# A helical minibinder on a DUF4440 domain

The surface covered by this binder belonged to a DUF4440 domain-containing protein from Marispirochaeta. It combined a helical edge, strands bearing valine, tyrosine and threonine side chains, and several polar loops, so that a small nonpolar patch lay among charges of both signs. The binder, 68 residues long, met it with two helices.

Target sequence: MTDTNGISKKELIAREELLLNKGIRNDREQINRIVEENCIEIDEHGRKAYSSKAGLEKLDGVFYISDTASEMIMLSEDTALLLYEAVKTKNNSRTKANCSSIWKSTNGEWKVIFHQRTNLRE

Starting binder: NAEEDRAIEALVDALFEIADEITGGDPDLEDKVEAAISELVLEARRNGAKEPGPSPEYLEAVIRAYLQ

Predicted complex (target, then binder):
């Protein structure tokens, strides 16, 4: 079901999956379509960076989102908080993380303005 | 949904098994293969991944095509 702001949880997760895609992160034209100019990232070590100055964190491994462990909260008509569990796989290693991102709609386009990832303990 | 999550997990496991064969531990190849796997996972999520997934032979062919 699409809420009154024109985006559903499923649609926002699909956009988030683009953000976690290693190939898309390395493609400046594609990433500019989903990441706001001054998006803030807090990496798995707690370090803060602005996308316009430091670029986005390079992803190591393959990430995917657990659909069953996700939640969307509309903060306003044009702003959504997405909470989700991501799974990082690299070779034989699998690591889970709780992530949050904030997405904002400007002129009908939803772009991420904040993202953080915190690894889950075993 | 949990069925899709399981299918994605199985797909990723199969793709990394194939990746070990292709890369032989070469870090440049590993990086490229990870990008290819990421694209395949994204496509599978969009299309509603189910078990059983594609055959290992098919997956290898797709990965090699992405690397060209």
């Amino acid at each position: 079901m699409t809420d009154t702001n024109g985006i559903s949880k499923k649609e926002l997760i699909a956009r988030e999956e683009l953000l976690l895609n290693k190939g898309i992160r390395n493609d400046r034209e594609q990433i500019n379509r989903i990441v706001e100019e001054n998006c803030i990232e807090i990496d798995e070590h707690g370090r803060k960076a602005y996308s316009s100055k430091a670029g986005l964190e390079k992803l190591d491994g393959v990430f995917y989102i657990s659909d069953t462990a996700s939640e969307m909260i509309m903060l306003s008509e044009d702003t959504a908080l997405l909470l989700y569990e991501a799974v990082k796989t690299k070779n034989n290693s699998r690591t889970k993380a709780n992530c949050s991102s904030i997405w904002k709609s400007t002129n009908g386009e939803w772009k991420v303005i904040f993202h953080q990832r915190t690894n889950l303990r075993e | 949904n949990a069925e899709e999550d399981r299918a994605i997990e199985a797909l990723v496991d199969a793709l990394f098994e194939i990746a070990d064969e292709i890369t032989g531990g070469d870090p440049d190849l590993e990086d490229k293969v990870e990008a290819a796997i990421s694209e395949l996972v994204l496509e599978a999520r969009r299309n509603g991944a189910k078990e059983p997934g594609p055959s290992p032979e098919y997956l290898e062919a797709v990965i090699r095509a992405y690397l060209q």

Every structure and binding outcome described here was predicted by computation, and none was measured. Each variant was made from the best design so far, the incumbent, and compared with it.

## Along the target's helical edge

S38L probably made little difference to predicted binding. Ser38, on the binder's second helix, had formed a backbone hydrogen bond with target Asn21. Leucine instead lay against target Asn21, Ile24, Arg25 and Val62, while the salt bridges from binder Glu9 to target Arg94 and from binder Asp31 to target Lys22 disappeared. The added packing may have offset the polar losses, and the starting design remained the incumbent.

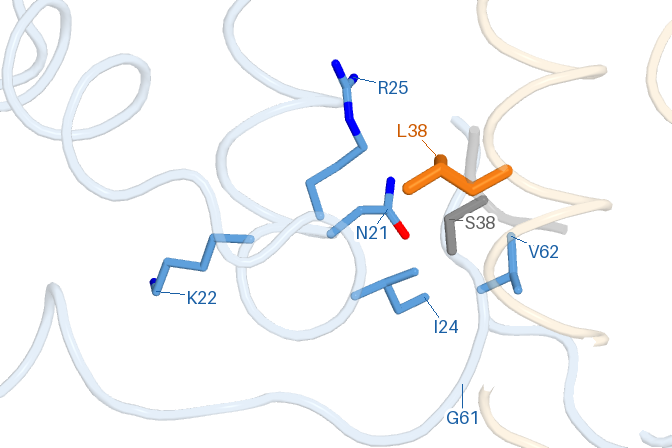
S38L beside target Asn21, Ile24, Arg25 and Val62, with the old side chain in gray, the new one in orange and target residues in blue. Here and below, any dashes link polar atoms that lie close in one sampled model; the text follows the consensus of the predictions, so the two can differ.

Judged against the incumbent, the variant combining I18V and R46Q had a modelled hold neither firmer nor looser. Position 18, on the binder's first helix, had no lasting contact with the target as either residue. Binder Arg46 had only grazed target Leu18, and glutamine found no steady partner. Little was apparently at stake, and neither change was kept.

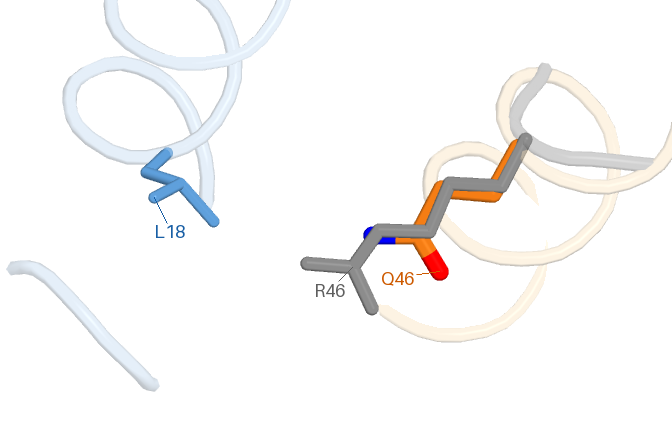
R46Q shown with target Leu18.

## The Asp67 loop and the Val62 patch of the target

The D5K variant was predicted to bind about as tightly as the incumbent. Asp5, on the binder's first helix, had hydrogen-bonded to target Ser66 and Thr68 and to the backbone of that loop. Lysine gave up all of these bonds. New contacts elsewhere, including a salt bridge from binder Glu30 to target Lys90, may have compensated. The change was set aside.

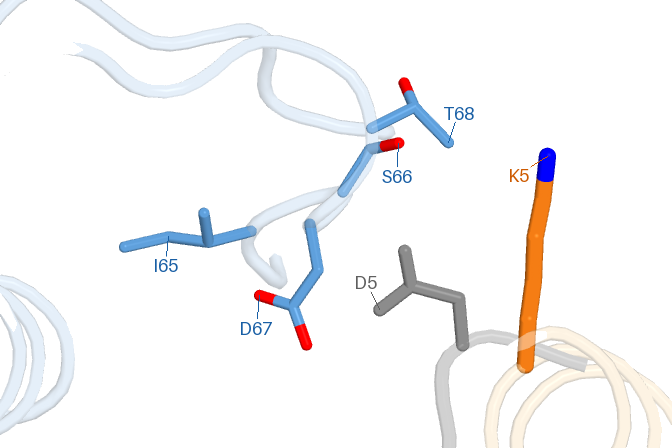
D5K beside target Ile65, Ser66, Asp67 and Thr68.

In the predictions, the E34R variant engaged the target far less strongly than the incumbent did, and it was discarded. Glu34, on the binder's second helix, had formed salt bridges with target Lys22 and Lys90, hydrogen-bonded to the backbone of Gly61 and rested against Val62. The variant could not be placed on the target with confidence, so its contacts were unknown. A positive charge between two lysines plausibly cost more than it could gain from nearby target Asp60.

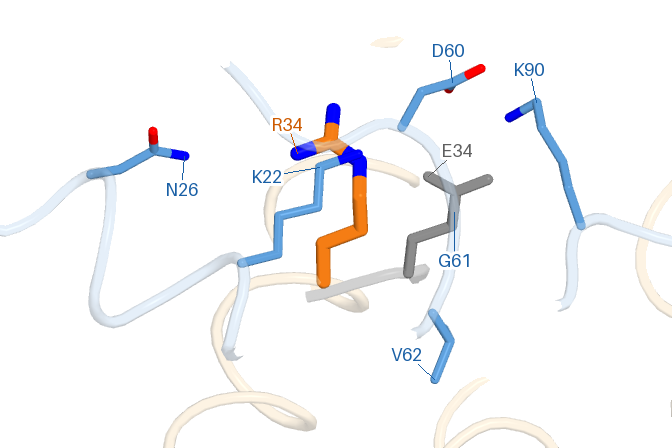
E34R laid onto the earlier design's pose, among target Lys22, Asp60, Gly61, Val62 and Lys90.

The binder was next changed by I37Y, and a large impairment of computed binding followed. Ile37, one turn further along the second helix, had made a nonpolar contact with target Val62. Again no reliable pose emerged. The longer, rigid tyrosine may have been too bulky for a place where the two proteins approached closely, and isoleucine was retained.

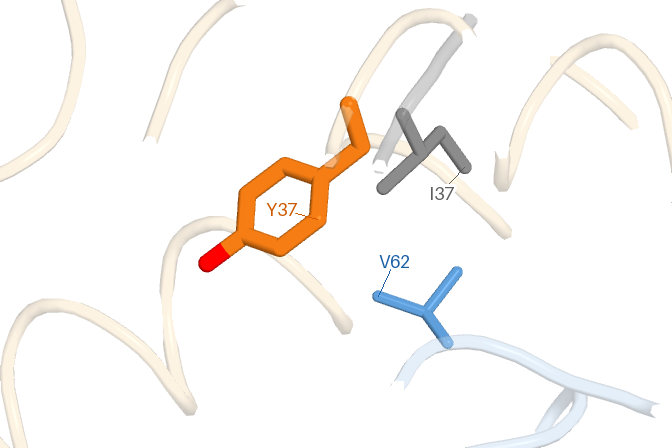
I37Y superimposed on the earlier design's pose, next to target Val62.

E4R probably improved binding, according to the model. Glu4, near the start of the binder's first helix, had no steady contact, whereas arginine lay against target Asp67 and formed a salt bridge with it. Further bridges appeared from binder Arg45 to the same aspartate and from binder Glu30 to target Lys90. Reversing the charge seemed to give the acidic loop a complementary partner, and this variant became the incumbent.

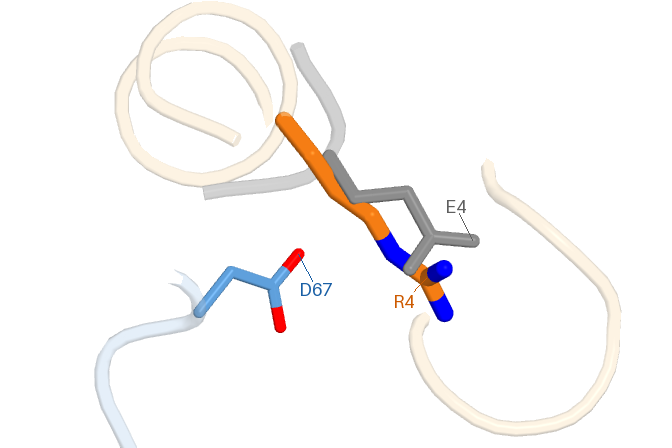
E4R shown with target Asp67.

Against this new incumbent, the D5L variant's predicted hold was looser. Leucine traded binder Asp5's hydrogen bonds with target Ser66 and the Asp67 backbone for packing against Tyr64. Three salt bridges were also lost, including that from binder Arg4 to target Asp67. Since lysine had been tolerated here earlier, lost hydrogen bonds alone were an incomplete explanation. Aspartate may have mattered more once Arg4 was present, or the site may have preferred a polar residue. Asp5 stayed.

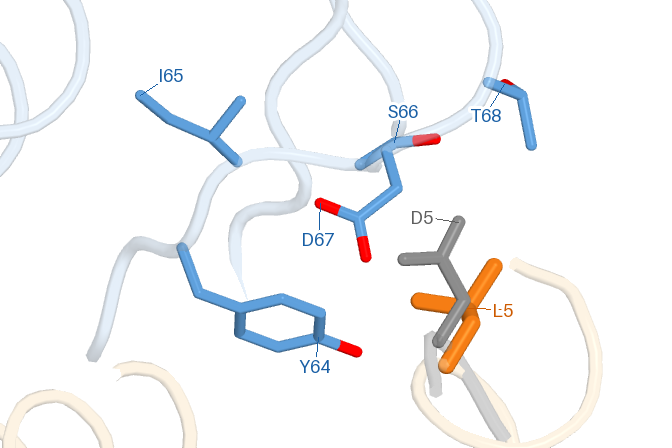
D5L beside target Tyr64, Ser66, Asp67 and Thr68.

## The target's strands and their borders

The S38Y variant was expected to bind less tightly than the incumbent and was dropped. In place of serine's bond with target Asn21, tyrosine hydrogen-bonded to the backbone of target Glu17 and touched Leu20, Asn21, Val62, Phe63 and Tyr64. Meanwhile, binder Asp5 and Asp31 lost their packing against target Ser66 and Lys22, respectively. Given leucine's neutral result, the site seemed to accept moderate bulk without rewarding it, while an aromatic ring may have disturbed the fit.

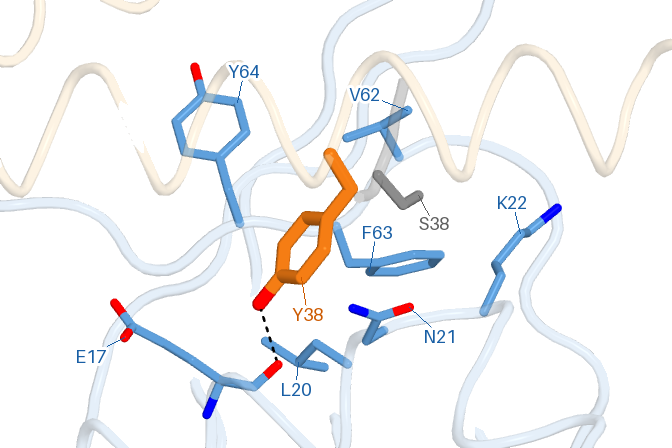
S38Y among target Glu17, Leu20, Asn21, Val62, Phe63 and Tyr64.

The V12I variant, as modelled, engaged the target more strongly than the incumbent did. Val12, on the binder's first helix, had touched target Tyr64 and Thr89, whereas isoleucine met Val62 and Thr89. Target Tyr64 gained other partners, packing against binder Asp5 and Glu9 and hydrogen-bonding to the latter. One extra carbon apparently filled the nonpolar patch better while preserving a branched shape. V12I was carried forward with E4R.

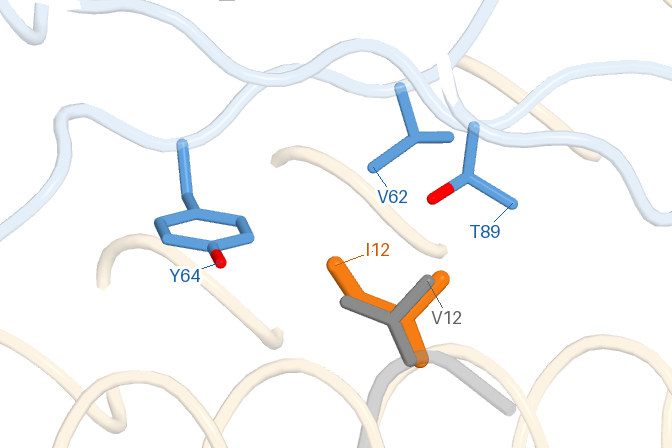
V12I with target Val62, Tyr64 and Thr89.

Changing the binder by F16Y had no net effect on computed binding. Phe16, one turn further along the first helix, had covered target Val62 and Thr89. Tyrosine kept both contacts, reached target Lys90 and Asn91, and hydrogen-bonded to the Thr89 backbone. The new bond may only have repaid the cost of taking a hydroxyl out of water. Phenylalanine remained.

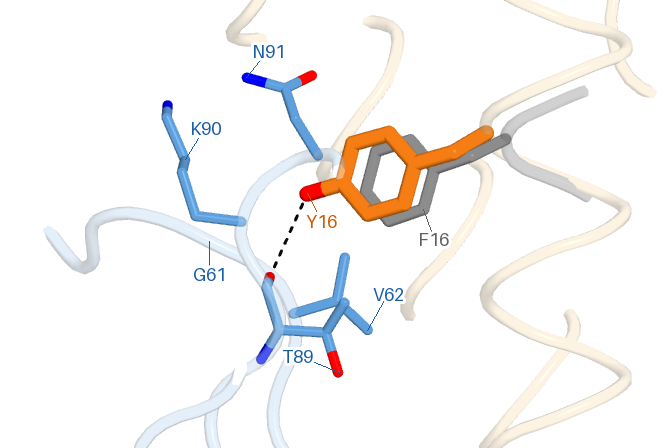
F16Y beside target Val62, Thr89, Lys90 and Asn91.

Together, D20R and E39F probably improved predicted binding. On the binder's first helix, Asp20 had lacked a steady partner, and arginine reached target Asn92 with a hydrogen bond. On the second helix, position 39 only brushed target Asn21, as either glutamate or phenylalanine. The hydrogen bond was the visible gain, but the pair also removed two negative charges, and neither change was tested alone. Both passed into the new incumbent.

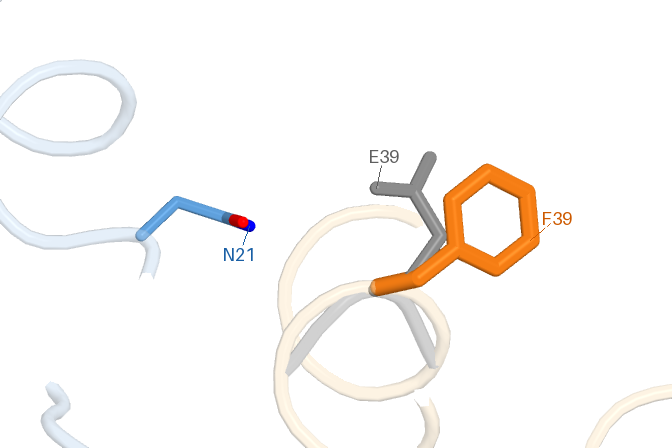
E39F shown with target Asn21.

## Around the rim of the interface

Relative to that incumbent, the variant carrying L42Y and E43N had a looser computed hold. On the binder's second helix, Leu42 had rested against target Glu17, and tyrosine extended the contact to Leu18. Position 43 had no steady contact before or after. Binder Arg46, however, lost its packing against target Ala14 and its hydrogen bond to that residue's backbone. The larger ring may have displaced it, although the two changes could not be separated. Neither was kept.

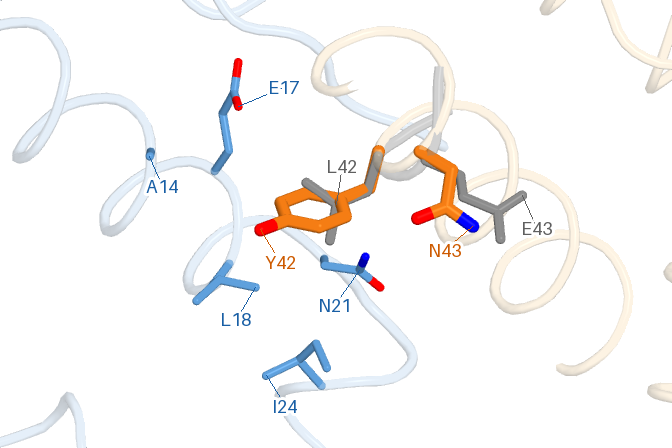
L42Y and E43N with target Ala14, Glu17, Leu18 and Asn21.

The N1S variant was predicted to bind about as tightly as the incumbent. Asn1, at the binder's amino terminus, had made two kinds of backbone hydrogen bond with target Asp67. Serine preserved one but lost the bond joining the two main chains, which evidently contributed little. The incumbent stood.

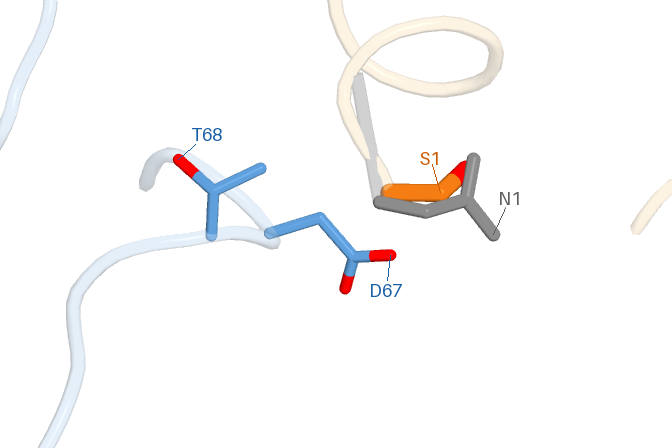
N1S beside target Asp67 and Thr68.

In the model, the A35V variant engaged the target about as strongly as the incumbent did. Ala35, on the binder's second helix, had scarcely reached target Lys22 and Gly23. Valine settled against both, and binder Phe39 gained contact with target Gly23 and Ile24. The contacts did not explain why this extra packing brought no benefit, and alanine was retained.

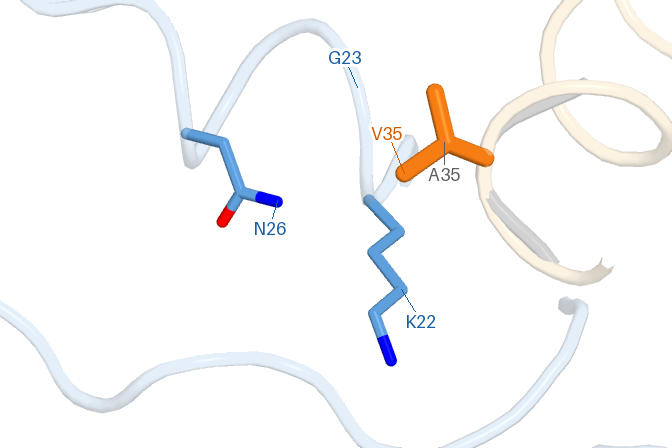
A35V with target Lys22, Gly23 and Asn26.

The binder was then changed by D13A, and predicted binding was severely impaired. Asp13, on the first helix, had formed a salt bridge with target Arg94, whereas alanine made no lasting contact. The bridge from binder Asp31 to target Lys58 also vanished, though one from binder Glu30 to target Lys90 returned. The size of the loss suggested that pairing with Arg94 from this position was especially valuable. Aspartate stayed.

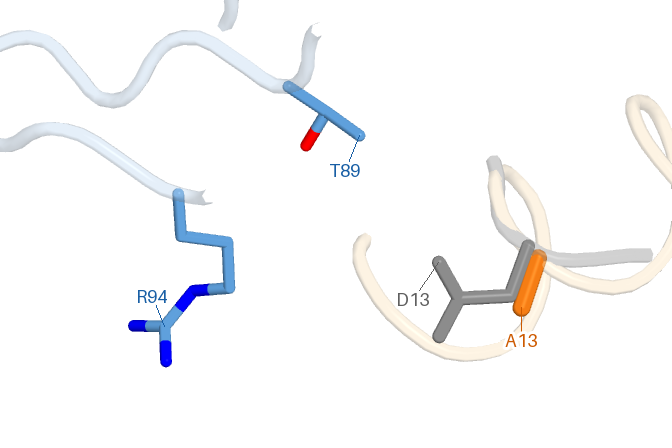
D13A beside target Thr89 and Arg94.

N1D probably left computed binding unchanged. Aspartate lost the terminal asparagine's hydrogen bonds with target Asp67 and lay against that residue despite their like charges. As with serine, the tolerance was consistent with a mobile chain end, where water could screen the repulsion. The change was not adopted.

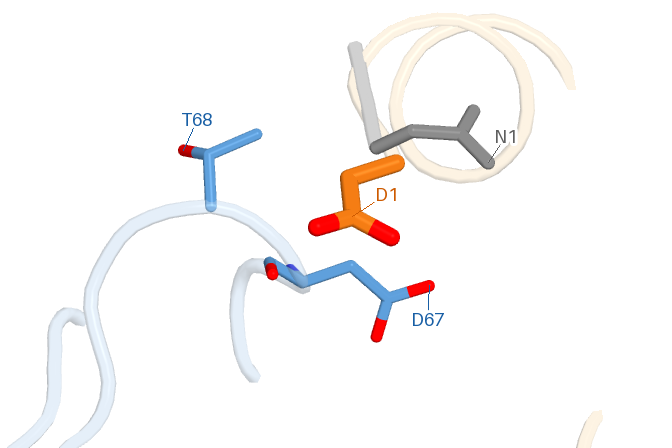
N1D shown with target Asp67 and Thr68.

## The interface as a whole

The best design carried E4R, V12I, D20R and E39F. It was predicted to bind far better than the starting binder, and its interface was modelled with confidence.

Final binder: NAERDRAIEALIDALFEIAREITGGDPDLEDKVEAAISFLVLEARRNGAKEPGPSPEYLEAVIRAYLQ

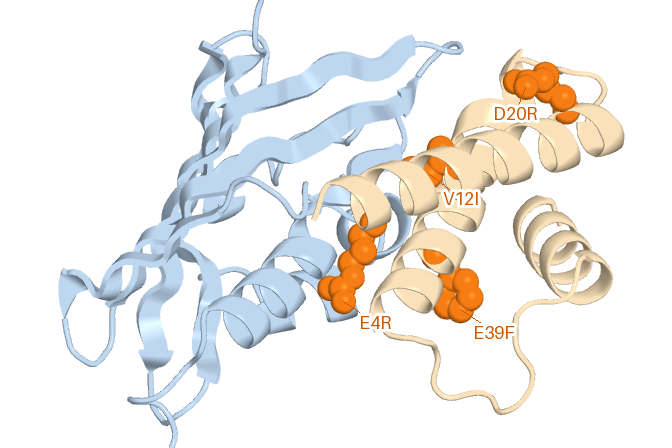
The final complex, with the target in pale blue, the binder in pale orange and the side chains that differ from the start as orange spheres.

The predictions favored a closely fitted nonpolar centre over target Val62, Tyr64 and Thr89. On the binder, this meant isoleucine at positions 12 and 37 and either phenylalanine or tyrosine at 16, supported by Ile8, which was never varied.

Around that centre they favored matched charges: binder Glu34 between target Lys22 and Lys90, binder Asp13 against target Arg94, and binder Arg4 against target Asp67. Alongside Arg4, aspartate was preferred to leucine at binder position 5. Binder Arg20 and Phe39 were favored as a pair.

The changes most to be avoided were reversing the charge at binder position 34, removing it at 13 and placing tyrosine at 37. Tyrosine was also disfavored at 38, and at 42 when combined with E43N. Additional contact alone did not ensure better predicted binding, which appeared to depend on each side chain suiting the space and charge it faced.